The binder covered a mostly helical surface of the AGE family epimerase/isomerase from Halomonas elongata, where nonpolar and aromatic side chains lay among histidines and arginines. All structures and binding changes here were computational predictions, not experimental observations.

Target sequence: MNIFDPAFLDAHVRTTMAFYHPRAIDPQGGFFHYLRDDGVILDRQHRHLVSSARFVVIYARFARHSGESEYRDWARHGLDYLEQAHFQTAYQGYAWTLSDGEVEDDTNHCYGLAFVLLAYAEALRAEVPGAREGLYATHAMLQRRVLGP

Starting minibinder sequence: DFLENASAEELRDLFKDTPYGDAFEAFDIAFDVAEEDGVYSGEESRKELERLKRAVYRALAEEYAELYR

The predicted pose of the binder on its target:
């Protein structure tokens, strides 16, 4: 299969979703990040910024590809977690890791910002509510970080 | 210094096969979406986008270099 073929991209998204959905959803916020290959959740407490953002990306891509609004709602669920748990208003940045809802590592890595920005971009393409506002806000934060006021 | 003078494309190409390659690609996609949505309109805005891209990719490259020294 040619990796530039739309059918190949569709199969990859569907395979990823078949493994993670719905078992990875945490109804209390975000997603479970640490699963065994057989789907058993190994760790319910630790959350990594990049994983949180990647779940938004996967759900947004699947929503856009499938046309099913349910997956758009789950992408929003993931964005809510980025905004409410990872984002720290005290320093206007995203915590790298959380444990049981509390900040474990508050380093605001540029690597992590790449994936937060991507999450908002993919959500915008999927017409997820609030995605444009989040994209512009994250873009402005990035601009201030690398270019200054 | 190469990192100070490298274009966004040069930085992306240099780091694409490193552990940070996915982050460079993530920024590429996200900047394309922002541009399509009209964040950058007009000639001055496009120049500002290129300036930002270079600064962001440089920051990403510097972070990688510090972590993988």
């Amino acid at each position: 299969m040619n990796i530039f073929d739309p059918a190949f991209l569709d199969a990859h998204v569907r395979t990823t979703m078949a493994f993670y959905h719905p078992r990875a959803i945490d109804p209390q916020g975000g997603f479970f990040h640490y699963l065994r290959d057989d789907g058993v959740i190994l760790d319910r407490q630790h959350r990594h910024l990049v994983s949180s953002a990647r779940f938004v990306v996967i759900y947004a891509r699947f929503a856009r590809h499938s046309g099913e609004s349910e997956y758009r709602d789950w992408a929003r669920h993931g964005l809510d977690y980025l905004e409410q748990a990872h984002f720290q208003t005290a320093y206007q940045g995203y915590a790298w890791t959380l444990s049981d809802g509390e900040v474990e590592d508050d380093t605001n890595h540029c690597y992590g910002l790449a994936f937060v920005l991507l999450a908002y971009a993919e959500a915008l393409r999927a017409e997820v509510p609030g995605a444009r506002e989040g994209l512009y806000a994250t873009h402005a934060m990035l601009q201030r970080r690398v270019l200054g006021p | 210094d190469f990192l100070e003078n490298a274009s966004a494309e040069e930085l992306r190409d240099l780091f694409k096969d490193t552990p940070y390659g996915d982050a460079f690609e993530a920024f590429d996609i996200a900047f394309d979406v922002a541009e399509e949505d009209g964040v950058y309109s007009g000639e001055e805005s496009r120049k500002e986008l290129e300036r930002l891209k270079r600064a962001v990719y440089r920051a990403l490259a510097e972070e990688y270099a510090e972590l993988y020294r």

The binder met this surface with helices 2 and 3 and the loop between them. Below, residues numbered above 100 belong to the target, and the others to the binder unless stated.

## Variant 1

F27L/E48R/E63D was predicted to bind much more weakly than the starting design, which remained the current lead. In helix 2, F27 had reached C110, L113, A114, L117 and L142, whereas leucine kept only A114. In helix 3, the shorter D63 lost glutamate's hydrogen bonds to the backbone of C110 and Y111. Either loss could have mattered, while position 48 had little contact to lose.

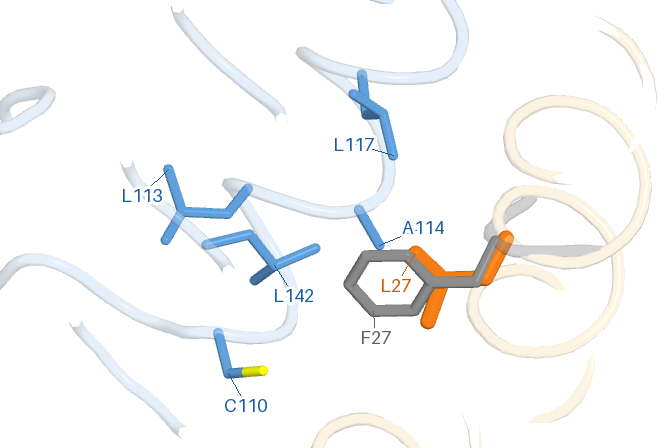
F27L beside target C110, L113, A114, L117 and L142, with the old side chain gray, the new one orange and target residues blue. Each close-up shows one of several predicted models, with close polar atoms joined by dashes; the text goes by what most predictions agree on, which may be fewer bonds.

## Variant 2

A34L/L52F/A55E was predicted to be advantageous and became the current lead. A34 in helix 2 had only grazed L135, but leucine lay against L135, Y136 and H139. In helix 3, F52 added L142 and V146 to leucine's contacts, and E55 kept alanine's partners, V146 and L147. Fuller nonpolar packing probably helped, though no substitution was tested alone.

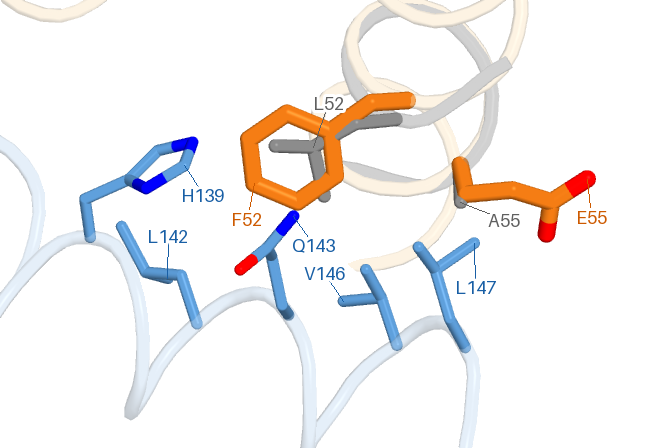
L52F and A55E with target H139, L142, Q143, V146 and L147.

## Variant 3

Y20N/I29P/A30L, all in helix 2, was predicted to be very damaging. N20 gave up tyrosine's contact with Y111, P29 lost L118, and L30 simply met L117 as alanine had. Proline cannot donate a backbone hydrogen bond, so it may also have destabilized the helix.

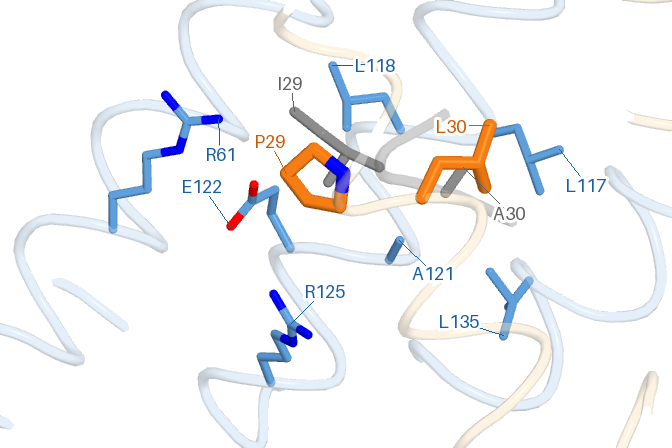
A30L and I29P near target L117, L118, E122 and R125.

## Variant 4

With F31M/F52N/E63Y, predicted binding was much weaker. The small, polar N52 only brushed Q143, abandoning the patch that phenylalanine had covered. Y63 touched Y111 but lacked glutamate's hydrogen bonds to the target backbone. A new contact between M31 and H139 apparently could not make up for these losses.

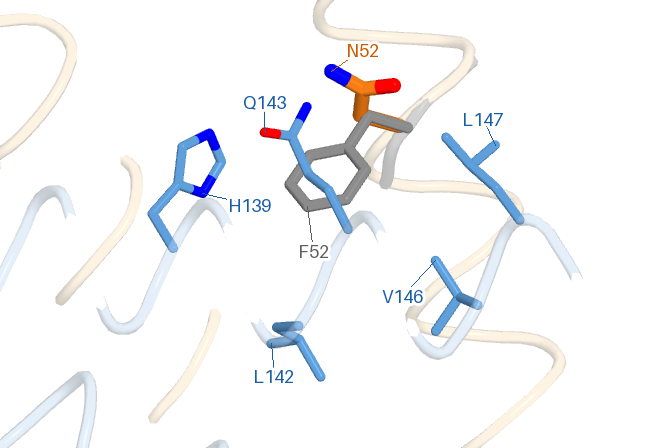
F52N facing target H139, L142, Q143, V146 and L147.

## Variant 5

R12F/R46D/A65E was predicted to bind more tightly, and these substitutions joined the current lead. Position 12 in helix 1 and positions 46 and 65 in helix 3 had no lasting contact with the target before or after. Elsewhere, R51 gained L147 as F52 lost it, and L34 lost Y136. These shifts did not explain the gain. The binder became more negative, but any role for charge was conjecture.

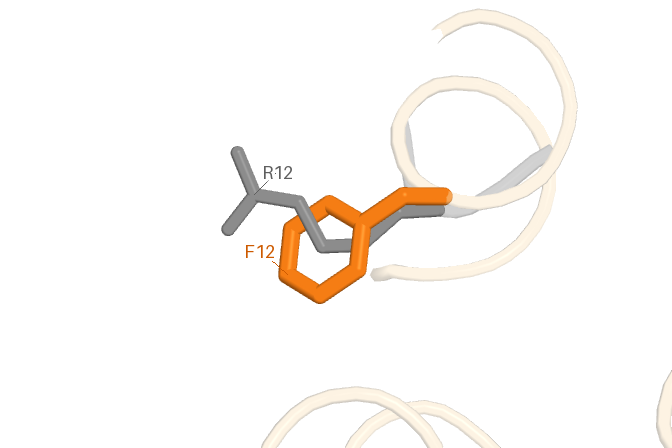
R12F, with no target residue close enough to be drawn.

## Variant 6

L34N/V39L/L60W was predicted to be very harmful. N34 kept L135 but lost H139, placing an amide against a nonpolar side chain. L39 in the loop added H139, while the bulky W60 in helix 3 met only C110, as leucine had. Polarity at 34 or crowding at 60 could have been responsible.

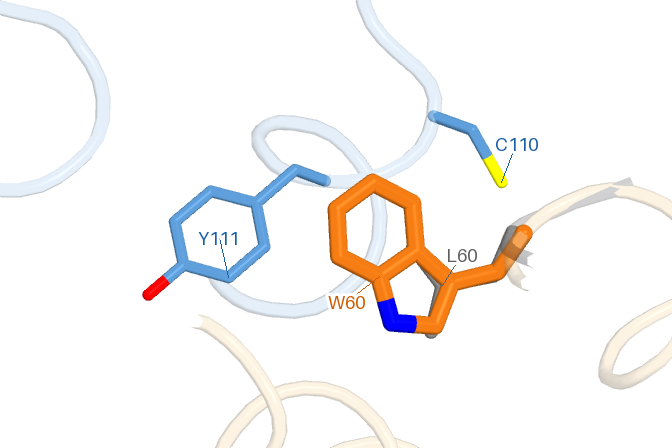
L60W next to target C110 and Y111.

## Variant 7

For P19H/E55I/E63I, the prediction was weaker binding. Position 19 remained at the fringe of Y111, and I55 retained V146 and L147. The clearest change was at 63, where isoleucine's side chain could not accept hydrogen bonds from the C110 and Y111 backbone, making it the likeliest cause.

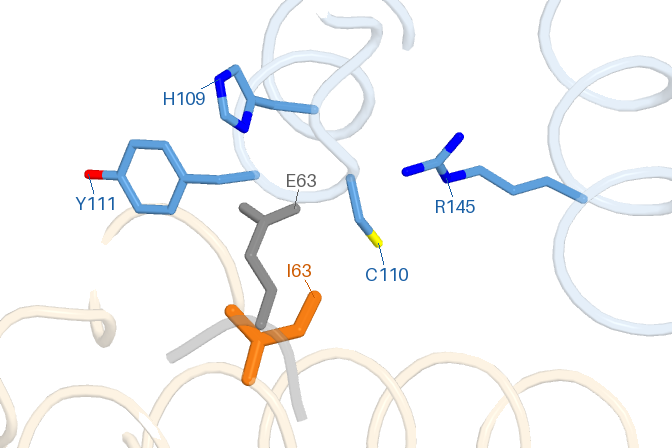
E63I with target H109, C110, Y111 and R145.

## Variant 8

A23M/R51V/F52H was predicted to bind far more weakly. M23 still met Y111, and V51 lost L147. H52 hydrogen-bonded to Q143 and reached L147, but gave up H139, L142 and V146. A polar ring seemed a poor exchange for phenylalanine's broad packing, even with a hydrogen bond added.

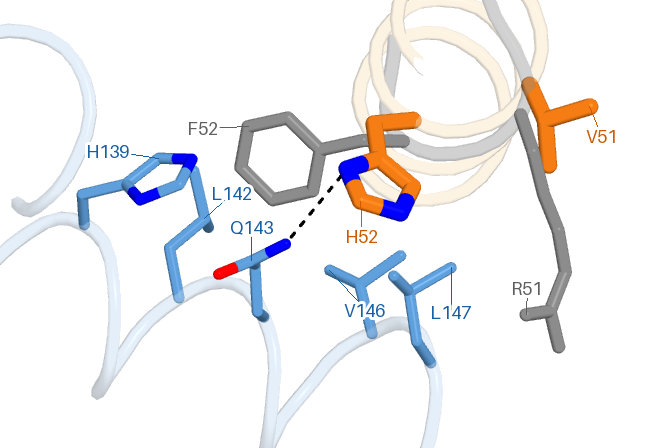
F52H and R51V beside target H139, L142, Q143, V146 and L147.

## Variant 9

R51K/F52Q/E63D was predicted to be harmful. K51 lost L147, Q52 held only Q143, and D63 merely skimmed C110. Aspartate kept the charge but again missed the backbone hydrogen bonds, suggesting that glutamate's extra methylene supplied the necessary reach.

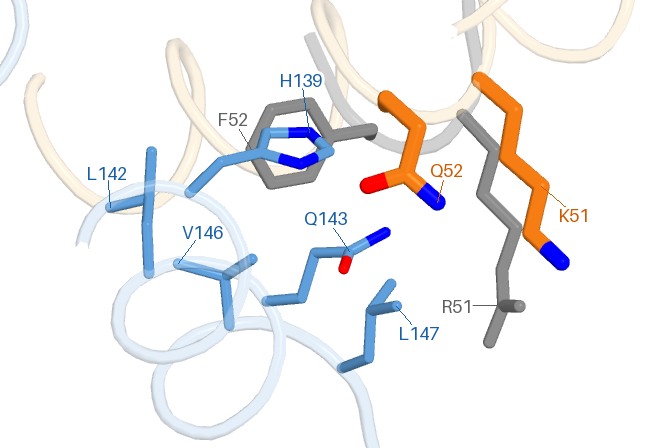
F52Q and R51K near target H139, L142, Q143, V146 and L147.

## Variant 10

Around the start of helix 2, P19I/Y20I/A23W was predicted to be damaging. W23 added F115 to alanine's contact with Y111, but neither isoleucine stayed in touch with the target. Losing the aromatic contact between Y20 and Y111 may have outweighed the added surface.

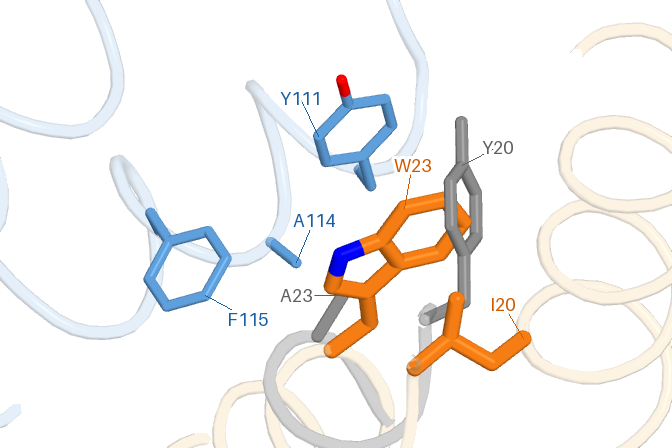
A23W and Y20I with target Y111, A114 and F115.

## Variant 11

F31M/D37H/E63Q was predicted to bind more weakly. D37 in helix 2 had formed a salt bridge with R132 and hydrogen bonds with Y136, whereas histidine retained only a contact with L124. Q63 exchanged glutamate's bonds to the target backbone for a hydrogen bond to H109, and position 31 stayed marginal. Removing the carboxylates plausibly accounted for the decline, although F27 also lost L113 and A114.

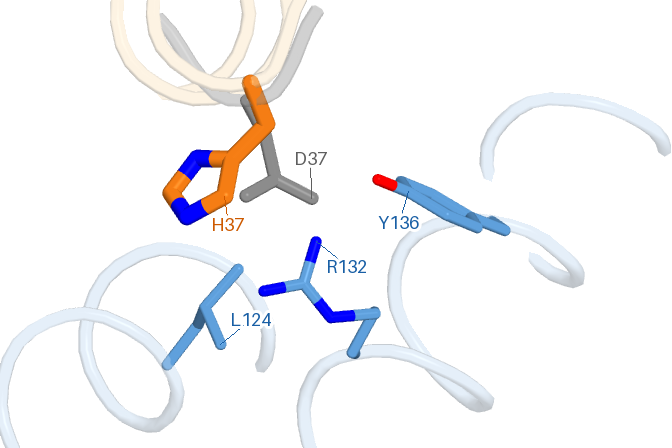
D37H beside target L124, R132 and Y136.

## Variant 12

S7T/E55D/E62R was predicted to be harmless but no improvement, so the current lead stood. Positions 7 and 62 did not engage the target in either form. D55 kept V146 and let go of L147, as did R51, suggesting that L147 was a dispensable part of the site.

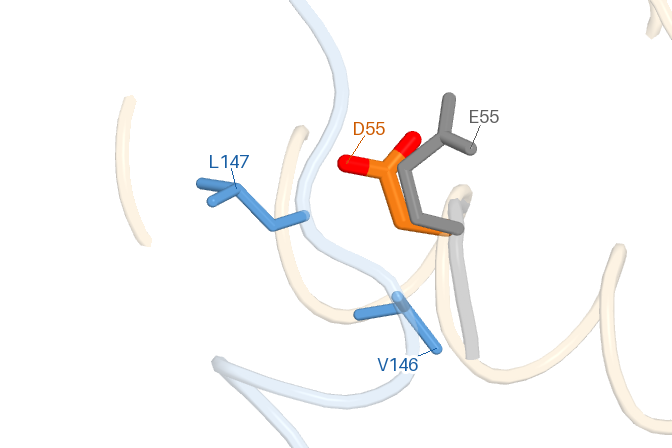
E55D next to target V146 and L147.

## Variant 13

A26G/E55D/L60F was predicted to be severely damaging. The A26 methyl group in helix 2 had nestled among A114, F115 and L118, and glycine left only a faint touch on L118. F60 added Y111, while E63 lost H109. Since E55D had just been tolerated, suspicion fell on the lost packing and greater flexibility at 26, or on the larger ring at 60.

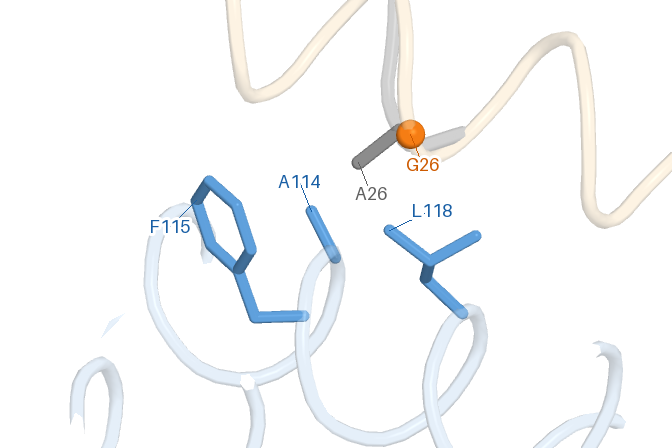
A26G among target A114, F115 and L118.

## Variant 14

E44N/R51A/A59E was predicted to be tolerated, with binding about unchanged, and was not carried forward. E59 in helix 3 settled against C110 and V146 and formed a salt bridge with R145. A51 lost L147, and loop position 44 stayed off the target. Gain and loss may have cancelled, or both may have been small.

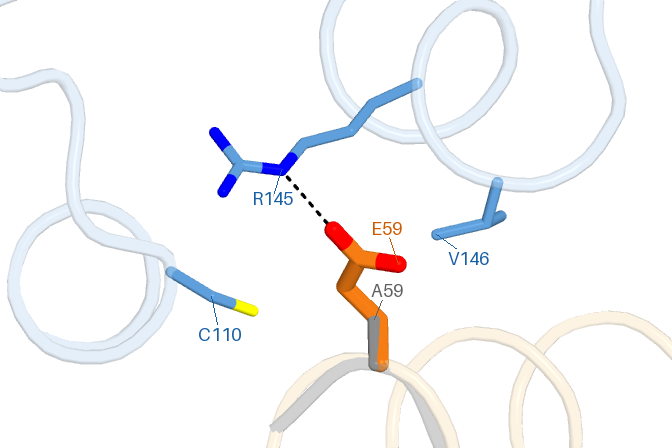
A59E with target C110, R145 and V146.

## Variant 15

Y20N/A23G/Y40V was predicted to bind much more weakly. Both N20 and G23 lost Y111, and V40 in the loop still touched H139 but lacked tyrosine's hydrogen bond to it. The whole binder shifted on the target, perhaps because its hold had loosened near both ends of helix 2.

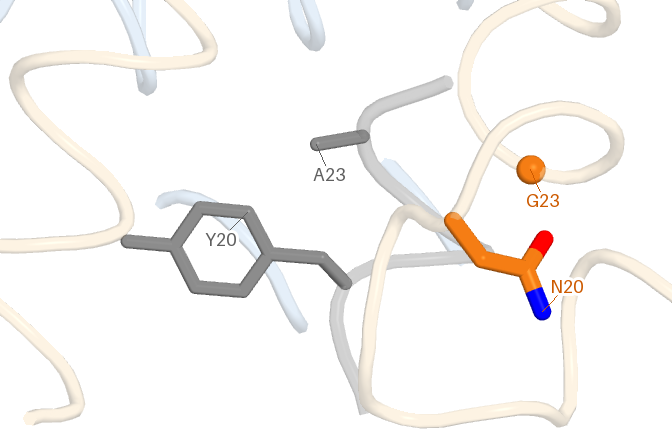
A23G and Y20N, with the old binder laid onto the new pose and no target residue close enough to be drawn.

## Variant 16

A26S/F27H/L34F was predicted to be harmless overall, leaving the current lead in place. The small S26 preserved alanine's contacts. H27 kept only A114, while F34 added L117, formerly a partner of F27. That ring may have compensated. Alternatively, F27 mattered less than its many contacts implied, so the drop in variant 1 could not be pinned on their loss alone.

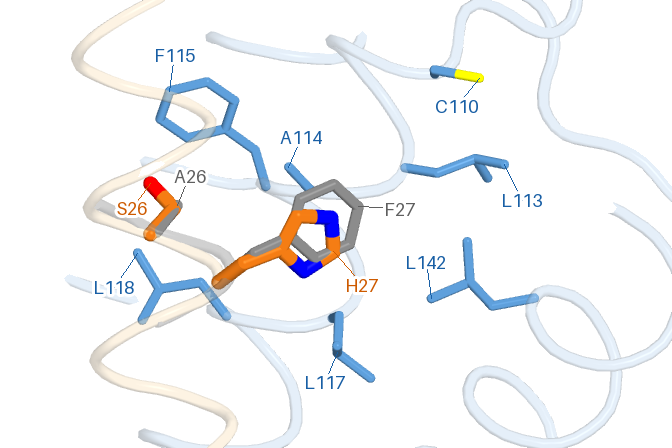
F27H and A26S near target C110, L113, A114, F115, L117, L118 and L142.

## Variant 17

Y40H/R51M/F52Q was predicted to be damaging. H40 lost H139, and M51 lost L147. Q52 supplied its own hydrogen bond to H139 but no longer reached L142 or V146. As with the other polar replacements at 52, reduced nonpolar packing probably contributed.

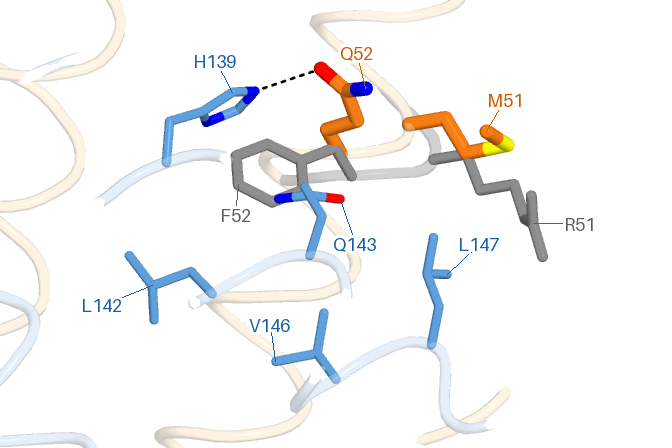
F52Q and R51M facing target H139, L142, Q143, V146 and L147.

## The resulting design

The best design overall was variant 5, which carried A34L/L52F/A55E together with R12F/R46D/A65E and was predicted to bind more tightly than the start.

Final sequence: DFLENASAEELFDLFKDTPYGDAFEAFDIAFDVLEEDGVYSGEESDKELERFKREVYRALAEEYEELYR

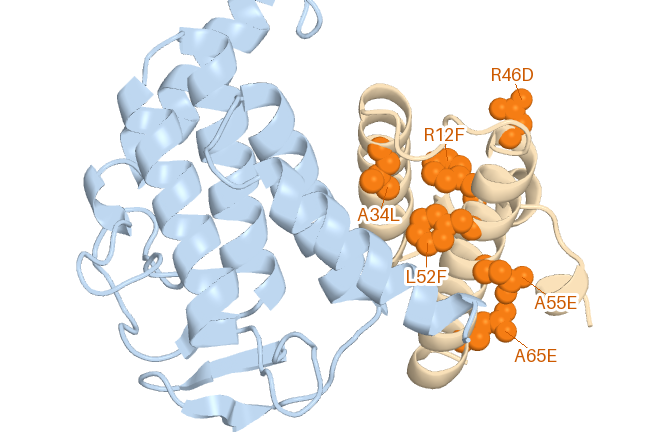
The final complex, with the target pale blue, the binder pale orange and side chains that differ from the start as orange spheres.

Because substitutions always came in groups, the preferences at single positions were inferences. The predictions favored large nonpolar side chains around H139: leucine at binder position 34, with phenylalanine tolerated, and phenylalanine at 52 to cover L142 and V146. Along helix 2, they favored tyrosine at 20 and alanine at 23 against Y111, and alanine or serine at 26. F27 packed broadly, although histidine was tolerated there alongside S26 and F34.

The favored polar contacts were D37 with R132 and Y136, Y40 with H139, and E63 with the backbone of C110 and Y111. Every variant that replaced E63 had weaker predicted binding, even with aspartate or glutamine. Positions 51, 55 and 59 looked more forgiving. The predictions argued against designs with polar residues at 34 or 52, aromatic bulk at 60, or glycine or proline in helix 2.